Designing a minibinder against SsgA

A phenylalanine in an aspartate-rich loop marks the binding site on SsgA, a Streptomyces sporulation and cell division protein. The site also includes a leucine-rich helix near the end of the target chain. All structures here, and all verdicts on whether a mutation helps, harms or makes no difference, are computed rather than measured.

Target sequence: MTAAAHGTVHADIAMHSVDALGTLHRLDAGFDYDPADPFAITVTFRTAYGDVAWTFARDLLLEGIDTPAGDGDVHVWPSDDEDGRPVVVIELESDDGQLLAQAPRWAVRRFAARTLRSVPAGTESALLDLDAVLDALLAS

Starting 63-residue binder: MLRIRVYEIDDDGRIKFIRSYYAREPDFSDSDLEVLKSAEVDGKRVFLAESPDGEKFLVIVEE

The two are predicted to dock like this:
């Protein structure tokens, strides 16, 4: 039996932010998945003033590709752009404001599929022995 | 900078990922969390914390 490899996944995805007036602005982003943190993804927005990174649950992204999903400060849902092309919208809320960004759905779906090939959904906890960590903490 | 992972522990003992972030220290006060217990496990600092609503969290600090 050949041992499976768990690889990192990176994709550069051209997005657009939507401002308060509904105007679109180009926003390049990097999407990253690292099996060392198998439940999470990181989206890094490349702004003129520096990179801004957000880390949130992979399951939220996976669900949000096809149906509205939200958890706290992060919401993801499918939509269409001005030309009728399928997009995924990512909304991020903080004390300093809100970012509403959209990405081509095919690009997000491709990234998501690559993360699932690295670590299938439902197998994440096998890479982390959280019950053992909790047991050790409680026994200390 | 340290990588901080936060998990929720439900009443059945199941553990669900909540978030991961980078910081110099884990955030308990701004998140309104009370640390109930802490220890070092396999070289990582680990905390059991509780919200005012009684929700339990496992917080793991790496690097």
């Amino acid at each position: 039996m050949t041992a499976a490899a768990h690889g990192t996944v990176h994709a550069d995805i051209a997005m657009h932010s939507v401002d308060a007036l509904g105007t679109l602005h180009r926003l390049d982003a990097g999407f990253d998945y690292d099996p060392a943190d198998p439940f999470a993804i990181t989206v890094t927005f490349r702004t003129a003033y520096g990179d801004v990174a957000w880390t949130f649950a992979r399951d939220l992204l996976l669900e949000g590709i096809d149906t509205p999903a939200g958890d706290g400060d992060v919401h993801v849902w499918p939509s269409d752009d001005e030309d009728g092309r399928p997009v995924v919208v990512i909304e991020l809320e903080s004390d300093d404001g809100q970012l509403l960004a959209q990405a081509p759905r095919w690009a997000v779906r491709r990234f998501a599929a690559r993360t699932l090939r690295s670590v299938p959904a439902g197998t994440e906890s096998a890479l982390l022995d959280l019950d053992a960590v909790l047991d050790a903490l409680l026994a200390s | 900078m340290l990588r901080i992972r936060v998990y929720e522990i439900d009443d059945d003992g199941r553990i669900k990922f909540i978030r991961s972030y980078y910081a110099r220290e884990p955030d308990f006060s701004d998140s309104d969390l009370e640390v109930l217990k802490s220890a070092e496990v396999d070289g990582k600092r680990v905390f059991l914390a509780e919200s005012p609503d009684g929700e339990k969290f496992l917080v793991i600090v790496e690097e």

Initially, binder R3 and R5 form salt bridges with target D37, while binder Y7 and F17 meet the loop phenylalanine, F39. Binder I9, I15, V41 and V46 line the target helix, and binder K37 reaches its end. Each mutant is built on and compared with the best design so far, called the parent sequence. Mutations always refer to the binder.

1. What does I15L/D30A/K37E/A39K do? I15 rests on target L130, K37 hydrogen-bonds to the backbone of target L137, L138 and S140, A39 grazes that region, and D30 has no stable partner. Result: Predicted binding is reduced, and no reliable pose emerges. Glutamate cannot donate lysine's hydrogen bonds, a possible cause, though the other mutations may contribute.

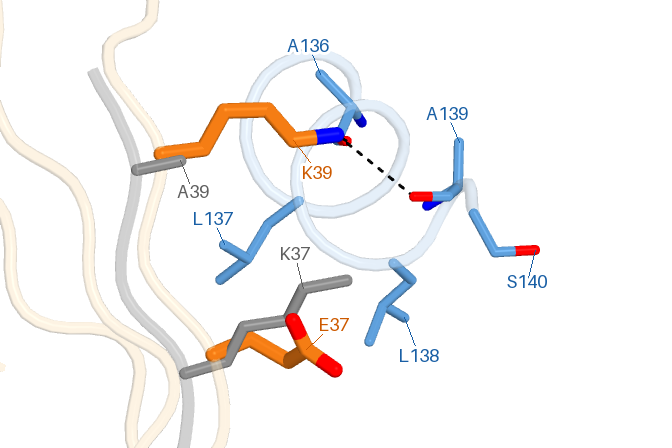
K37E/A39K near target L137, L138 and S140, with old side chains gray, new ones orange and target residues blue. Throughout, dashed lines are the polar contacts of just the one model drawn; a bond that most other predictions lack is treated as absent in the text.

2. How does R5M fare, replacing an arginine that pairs with target D37 and hydrogen-bonds to the A36 backbone? Result: The modelled interface improves, and this mutant becomes the parent sequence. M5 lies against target F39, binder I15 gains target L134, and binder F17 loses target A40 and A57. A flexible nonpolar side chain may fit better beside the aromatic ring.

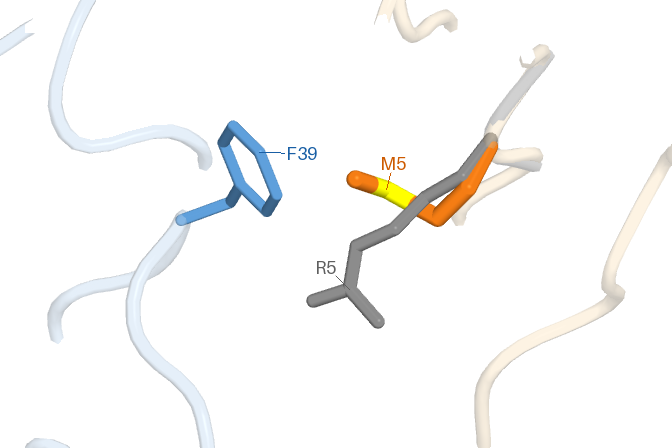
R5M beside target F39, with the old binder laid onto the new pose.

3. What follows from F17V/K37G/V46M/F47Y? F17 touches target F39, K37 holds the helix end, V46 sits against target V133 and L137, and F47 skims L137. Result: Computed binding goes down sharply, leaving the binder's placement uncertain. Losing both an aromatic ring and lysine's amino group could weaken separate parts of the interface.

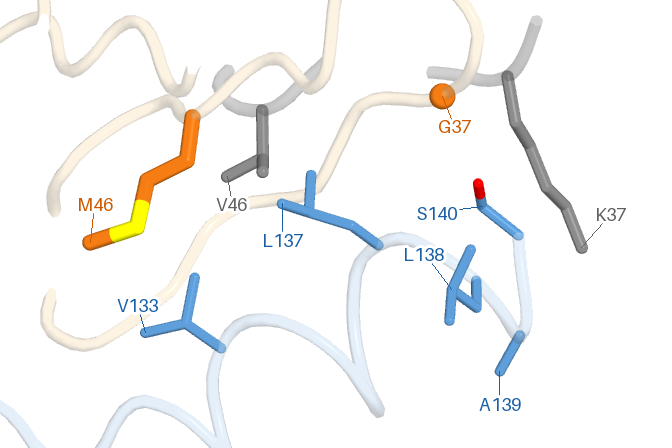
K37G/V46M near target V133, L137 and S140.

4. What about R3A/M5L/I15Y/V41F? On the target, R3 pairs with D37, M5 meets F39, I15 covers L130 and L134, and V41 contacts V133 and A136. Result: The combination is predicted to be deleterious and yields no dependable pose. Alanine cannot keep the salt bridge, and the added rings may crowd the helix.

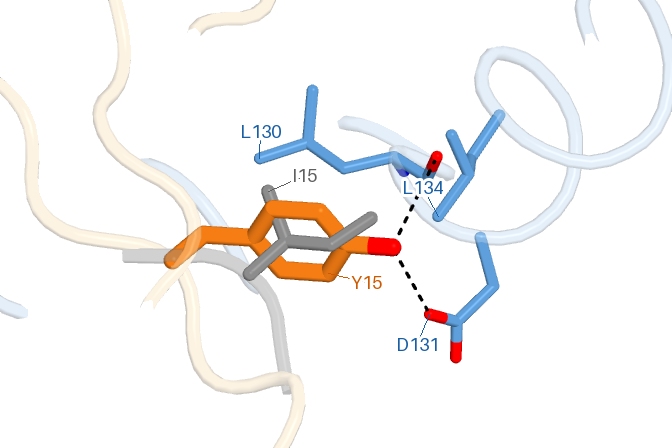
I15Y beside target L130, D131 and L134.

5. How does R14K/P26V/K37R/E63D compare? K37 bonds to the backbone of target L138 and S140, E63 brushes target T55, and R14 and P26 lack lasting contacts. Result: Predicted binding is reduced. R37 keeps lysine's hydrogen bonds and packing, and the other new residues have no steady partners, so the contacts do not explain the loss.

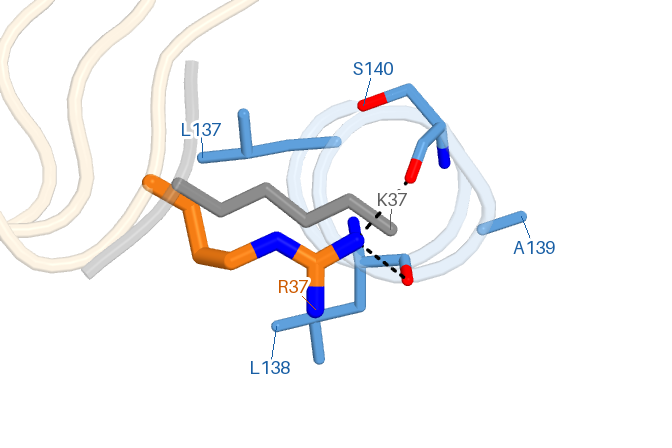
K37R beside target L137, L138 and S140.

6. What is the effect of R3K/Y21N/K37L/S38V? R3 pairs with target D37 and K37 bonds to the helix end, while Y21 grazes target D71 and S38 grazes target L137 and S140. Result: The modelled interface deteriorates badly, with no trustworthy pose. Leucine's side chain cannot hydrogen-bond, which may matter, but its effect is not isolated.

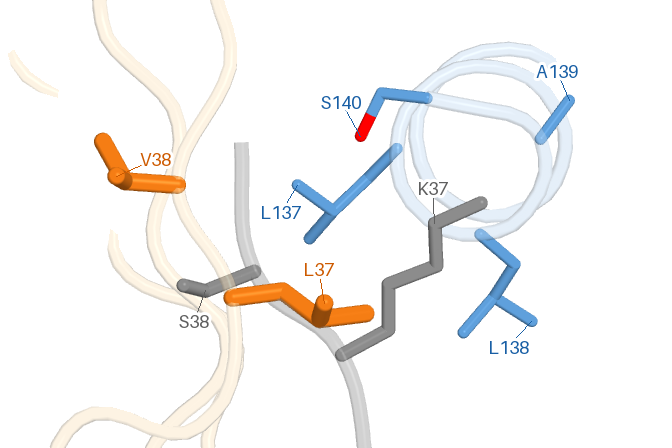
K37L/S38V near target L137 through S140.

7. What does Y22L do? The tyrosine lies on target F56 and hydrogen-bonds to the backbone of T55, F56 and A57. Result: Predicted binding is greatly improved, and the mutation is carried forward. L22 contacts target D71 and V74, with a backbone hydrogen bond to D71, while binder R3 gains target A40. Removing the bulky tyrosine may let this part of the binder settle more comfortably.

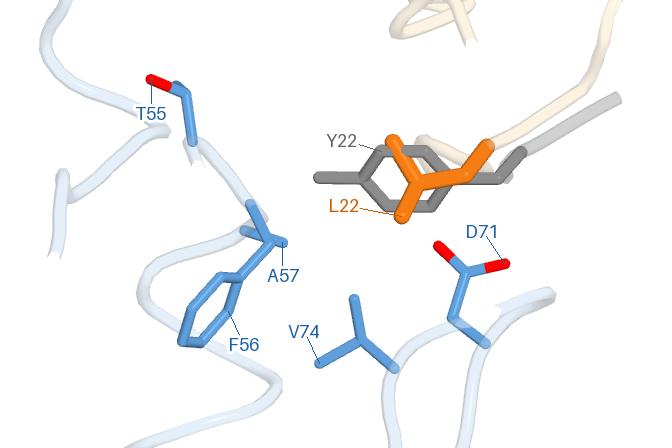
Y22L among target T55, F56, A57, D71 and V74.

8. What happens with L22M, at the leucine touching target D71 and V74? Result: The mutation is predicted to be neutral, so leucine stays. M22 retains the D71 interactions but not V74, and binder R3 loses target T55. Leucine's exact shape therefore seems unnecessary.

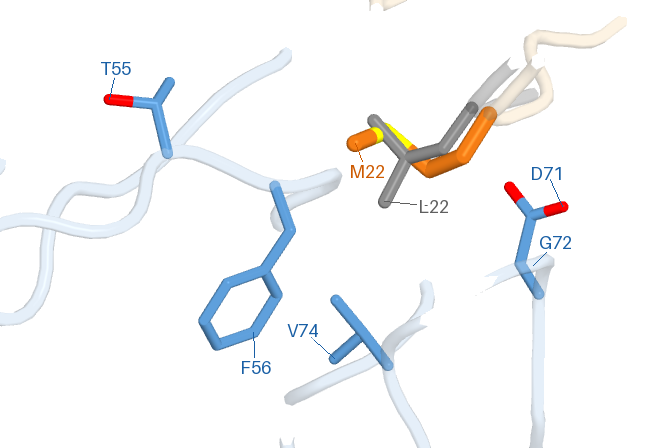
L22M near target D71, G72 and V74.

9. How does I60R fare, at a residue only lightly touching target L130 and V133? Result: Computed binding goes down steeply. R60 merely grazes L130. Binder A39 gains target L137, but binder M1, R3 and L22 lose, respectively, contact with target D73, contact with A40 and the hydrogen bond to D71. A long charged group beside the nonpolar helix may disturb how the whole binder sits.

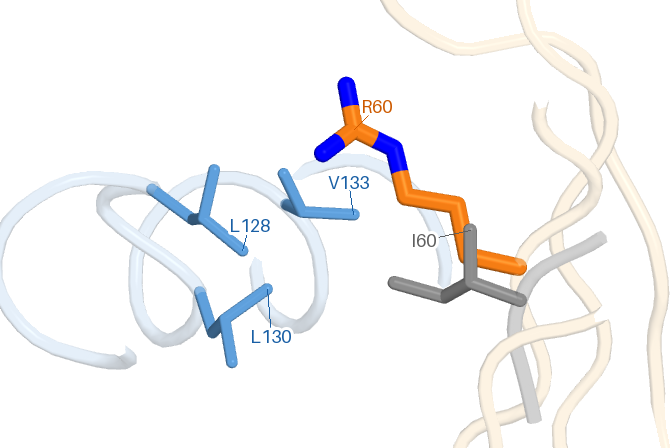
I60R near target L128, L130 and V133.

10. What comes of M1R, where methionine rests against target D73? Result: Predicted binding is essentially unchanged, and the parent sequence stands. R1 keeps the contact and adds a salt bridge with D73. At a chain end, the cost of lost mobility and hydration may cancel that attraction.

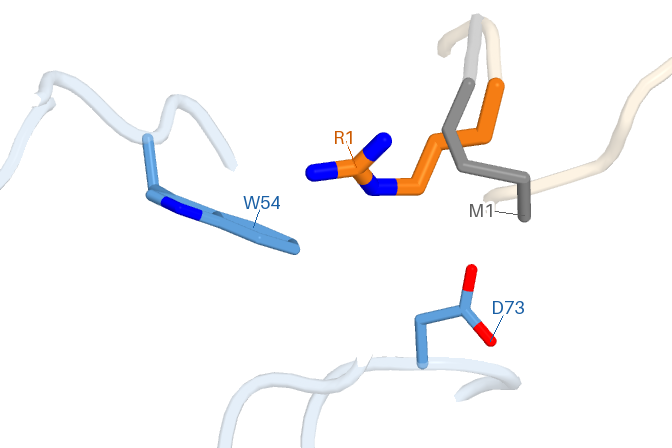
M1R beside target W54 and D73.

11. What does R3L do to a position that pairs with target D37 and lies against A40, T55 and F56? Result: It is predicted to be strongly deleterious. L3 keeps A40 and F56 but loses T55 and the salt bridge. New contacts elsewhere, including a bridge from binder K44 to target D37, do not compensate, suggesting that charge or reach matters at position 3 itself.

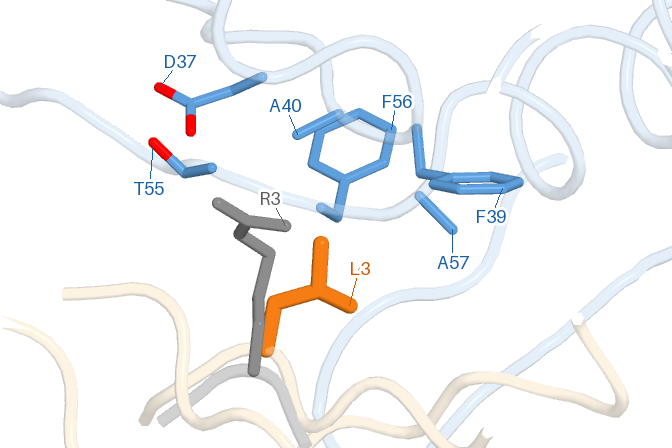
R3L among target D37, A40, T55 and F56.

12. What about K37F? The lysine touches target L138 and hydrogen-bonds to the backbone of L137, L138 and S140. Result: Predicted binding is greatly reduced, and the binder cannot be placed with confidence. A helix end exposes carbonyl oxygens that welcome a positive hydrogen-bond donor, probably explaining why phenylalanine is a poor substitute.

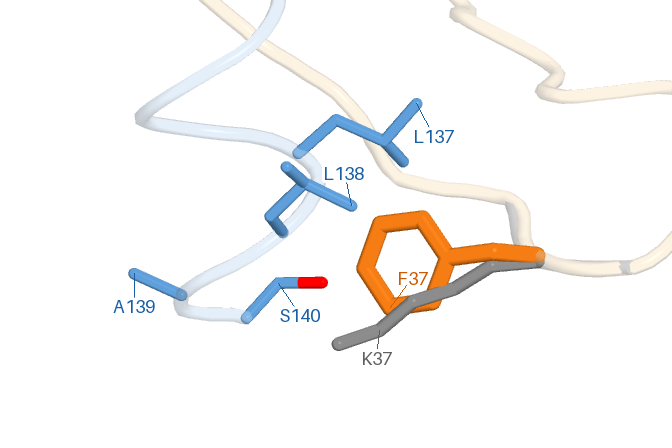
K37F laid onto the earlier design's pose, near target L137, L138 and S140.

13. How does I15S compare, given that isoleucine covers target L130 and L134? Result: The modelled interface deteriorates markedly. S15 scarcely reaches L130, the pose shifts, and binder R3 switches from target D37 to D34. Serine is probably too small and polar to cover these leucines.

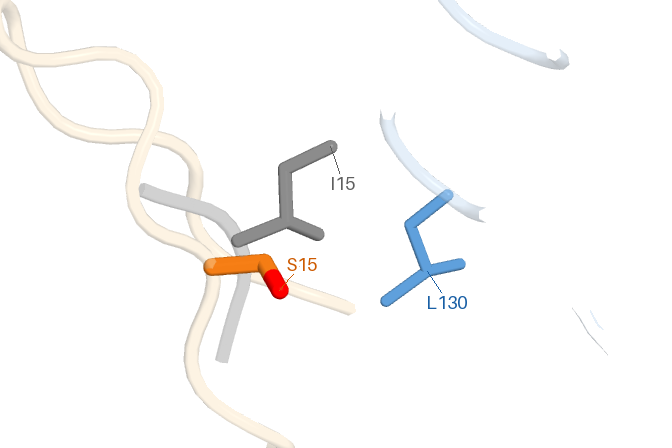
I15S beside target L130, with the old binder laid onto the new pose.

14. What follows from K16R/F17W/Y21M/L22H? F17 touches target F39, L22 contacts target D71 and V74, Y21 skims D71, and K16 has no regular partner. Result: Computed binding goes up, and all four mutations enter the parent sequence. W17 spans target F39, A40 and A57, H22 brushes target T42 and T55, and R16 and M21 make no steady contact. Binder R3 now bridges to target D34 and, like M5, rests on target D37. The broader tryptophan ring plausibly helps, although no mutant tests it alone.

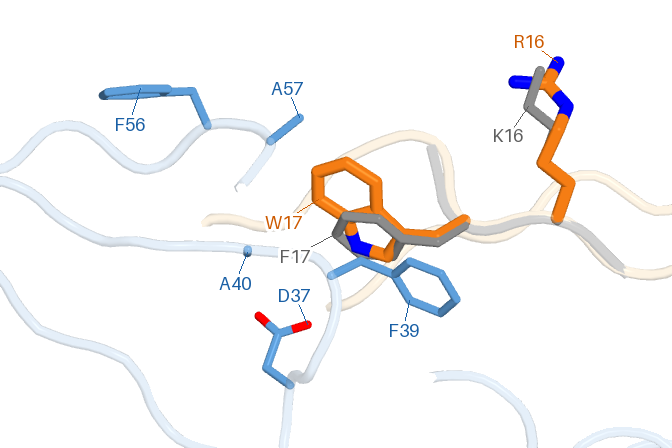
K16R/F17W near target F39, A40 and A57, with the old binder laid onto the new pose.

15. What is the effect of L58Y, where leucine meets target L134? Result: Predicted binding is much reduced. Y58 reaches both L134 and L137, and binder Y7 and W17 gain contacts, but Y7 loses target L130 and binder I15 loses L134. The larger ring may push its neighbors off the helix.

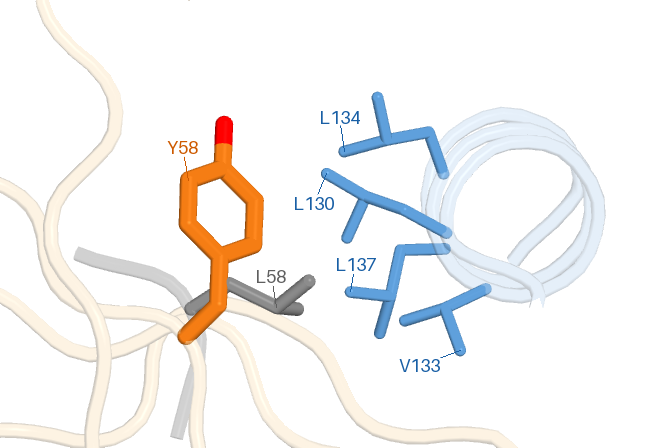
L58Y among target L130, V133, L134 and L137.

16. How does Y7F/W17Y/S20M/A39N fare? On the target, Y7 touches L128 and L130, W17 covers F39, A40 and A57, S20 hydrogen-bonds to D37, and A39 grazes L137 and S140. Result: The modelled interface deteriorates. F7 meets target F39 and L130, and M20 occupies tryptophan's former patch. Y17 hydrogen-bonds to target D59, and N39 to the target A136 backbone. These gains may not repay the loss of the larger ring and serine's hydrogen bond.

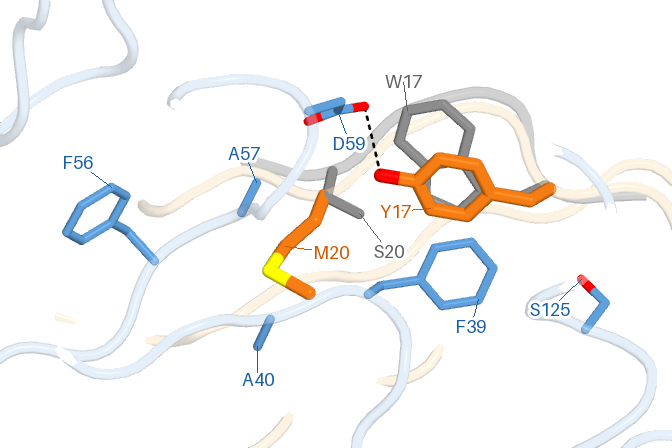
W17Y/S20M near target F39, A40, A57 and D59, with the old binder laid onto the new pose.

17. What does V46Y do, where valine nestles against target V133 and L137? Result: Computed binding goes down substantially, and no convincing pose remains. Tyrosine is probably too large for this space against the helix.

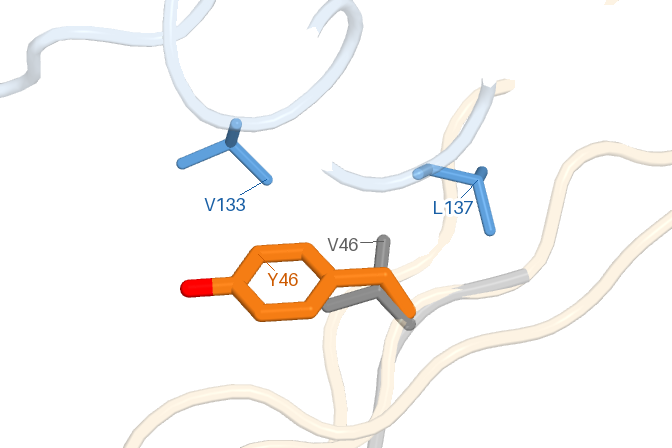
V46Y laid onto the earlier design's pose, beside target V133 and L137.

The best design overall is mutant 14, which carries R5M/K16R/F17W/Y21M/Y22H relative to the start. Its interface is modelled with confidence, and its predicted binding is greatly improved over the starting binder's.

Final sequence: MLRIMVYEIDDDGRIRWIRSMHAREPDFSDSDLEVLKSAEVDGKRVFLAESPDGEKFLVIVEE

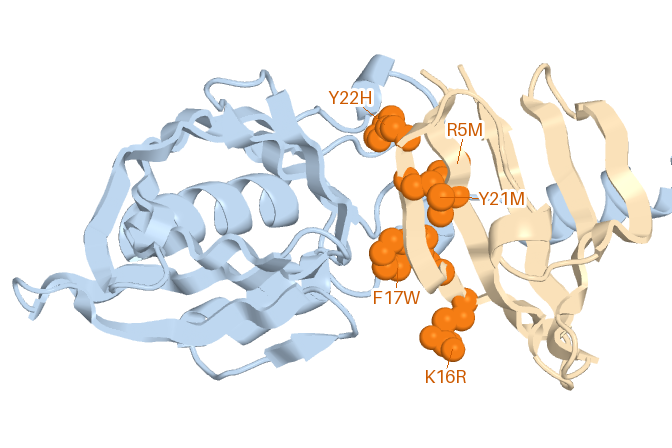
The final complex, with the target pale blue, the binder pale orange and side chains that differ from the start as orange spheres.

What does SsgA want from a binder? Along the target helix, the predictions favor modest aliphatic side chains at binder I9, I15, V41, V46 and L58, flanked by Y7, with K37 donating hydrogen bonds to the backbone at the helix end. At the target's acidic loop, they favor a positive R3 and a nonpolar M5. Binder W17 over target F39, A40 and A57, and binder S20 bonding to target D37, are supported only by combined mutations. At binder position 22, leucine and methionine are predicted to beat tyrosine, and histidine works in combination.

The predictions argue against tyrosine at binder positions 46 and 58, a small polar residue at 15, arginine at 60, and nonpolar replacements for R3 or K37. Added contacts alone do not ensure better predicted binding, particularly when they displace existing packing on the helix.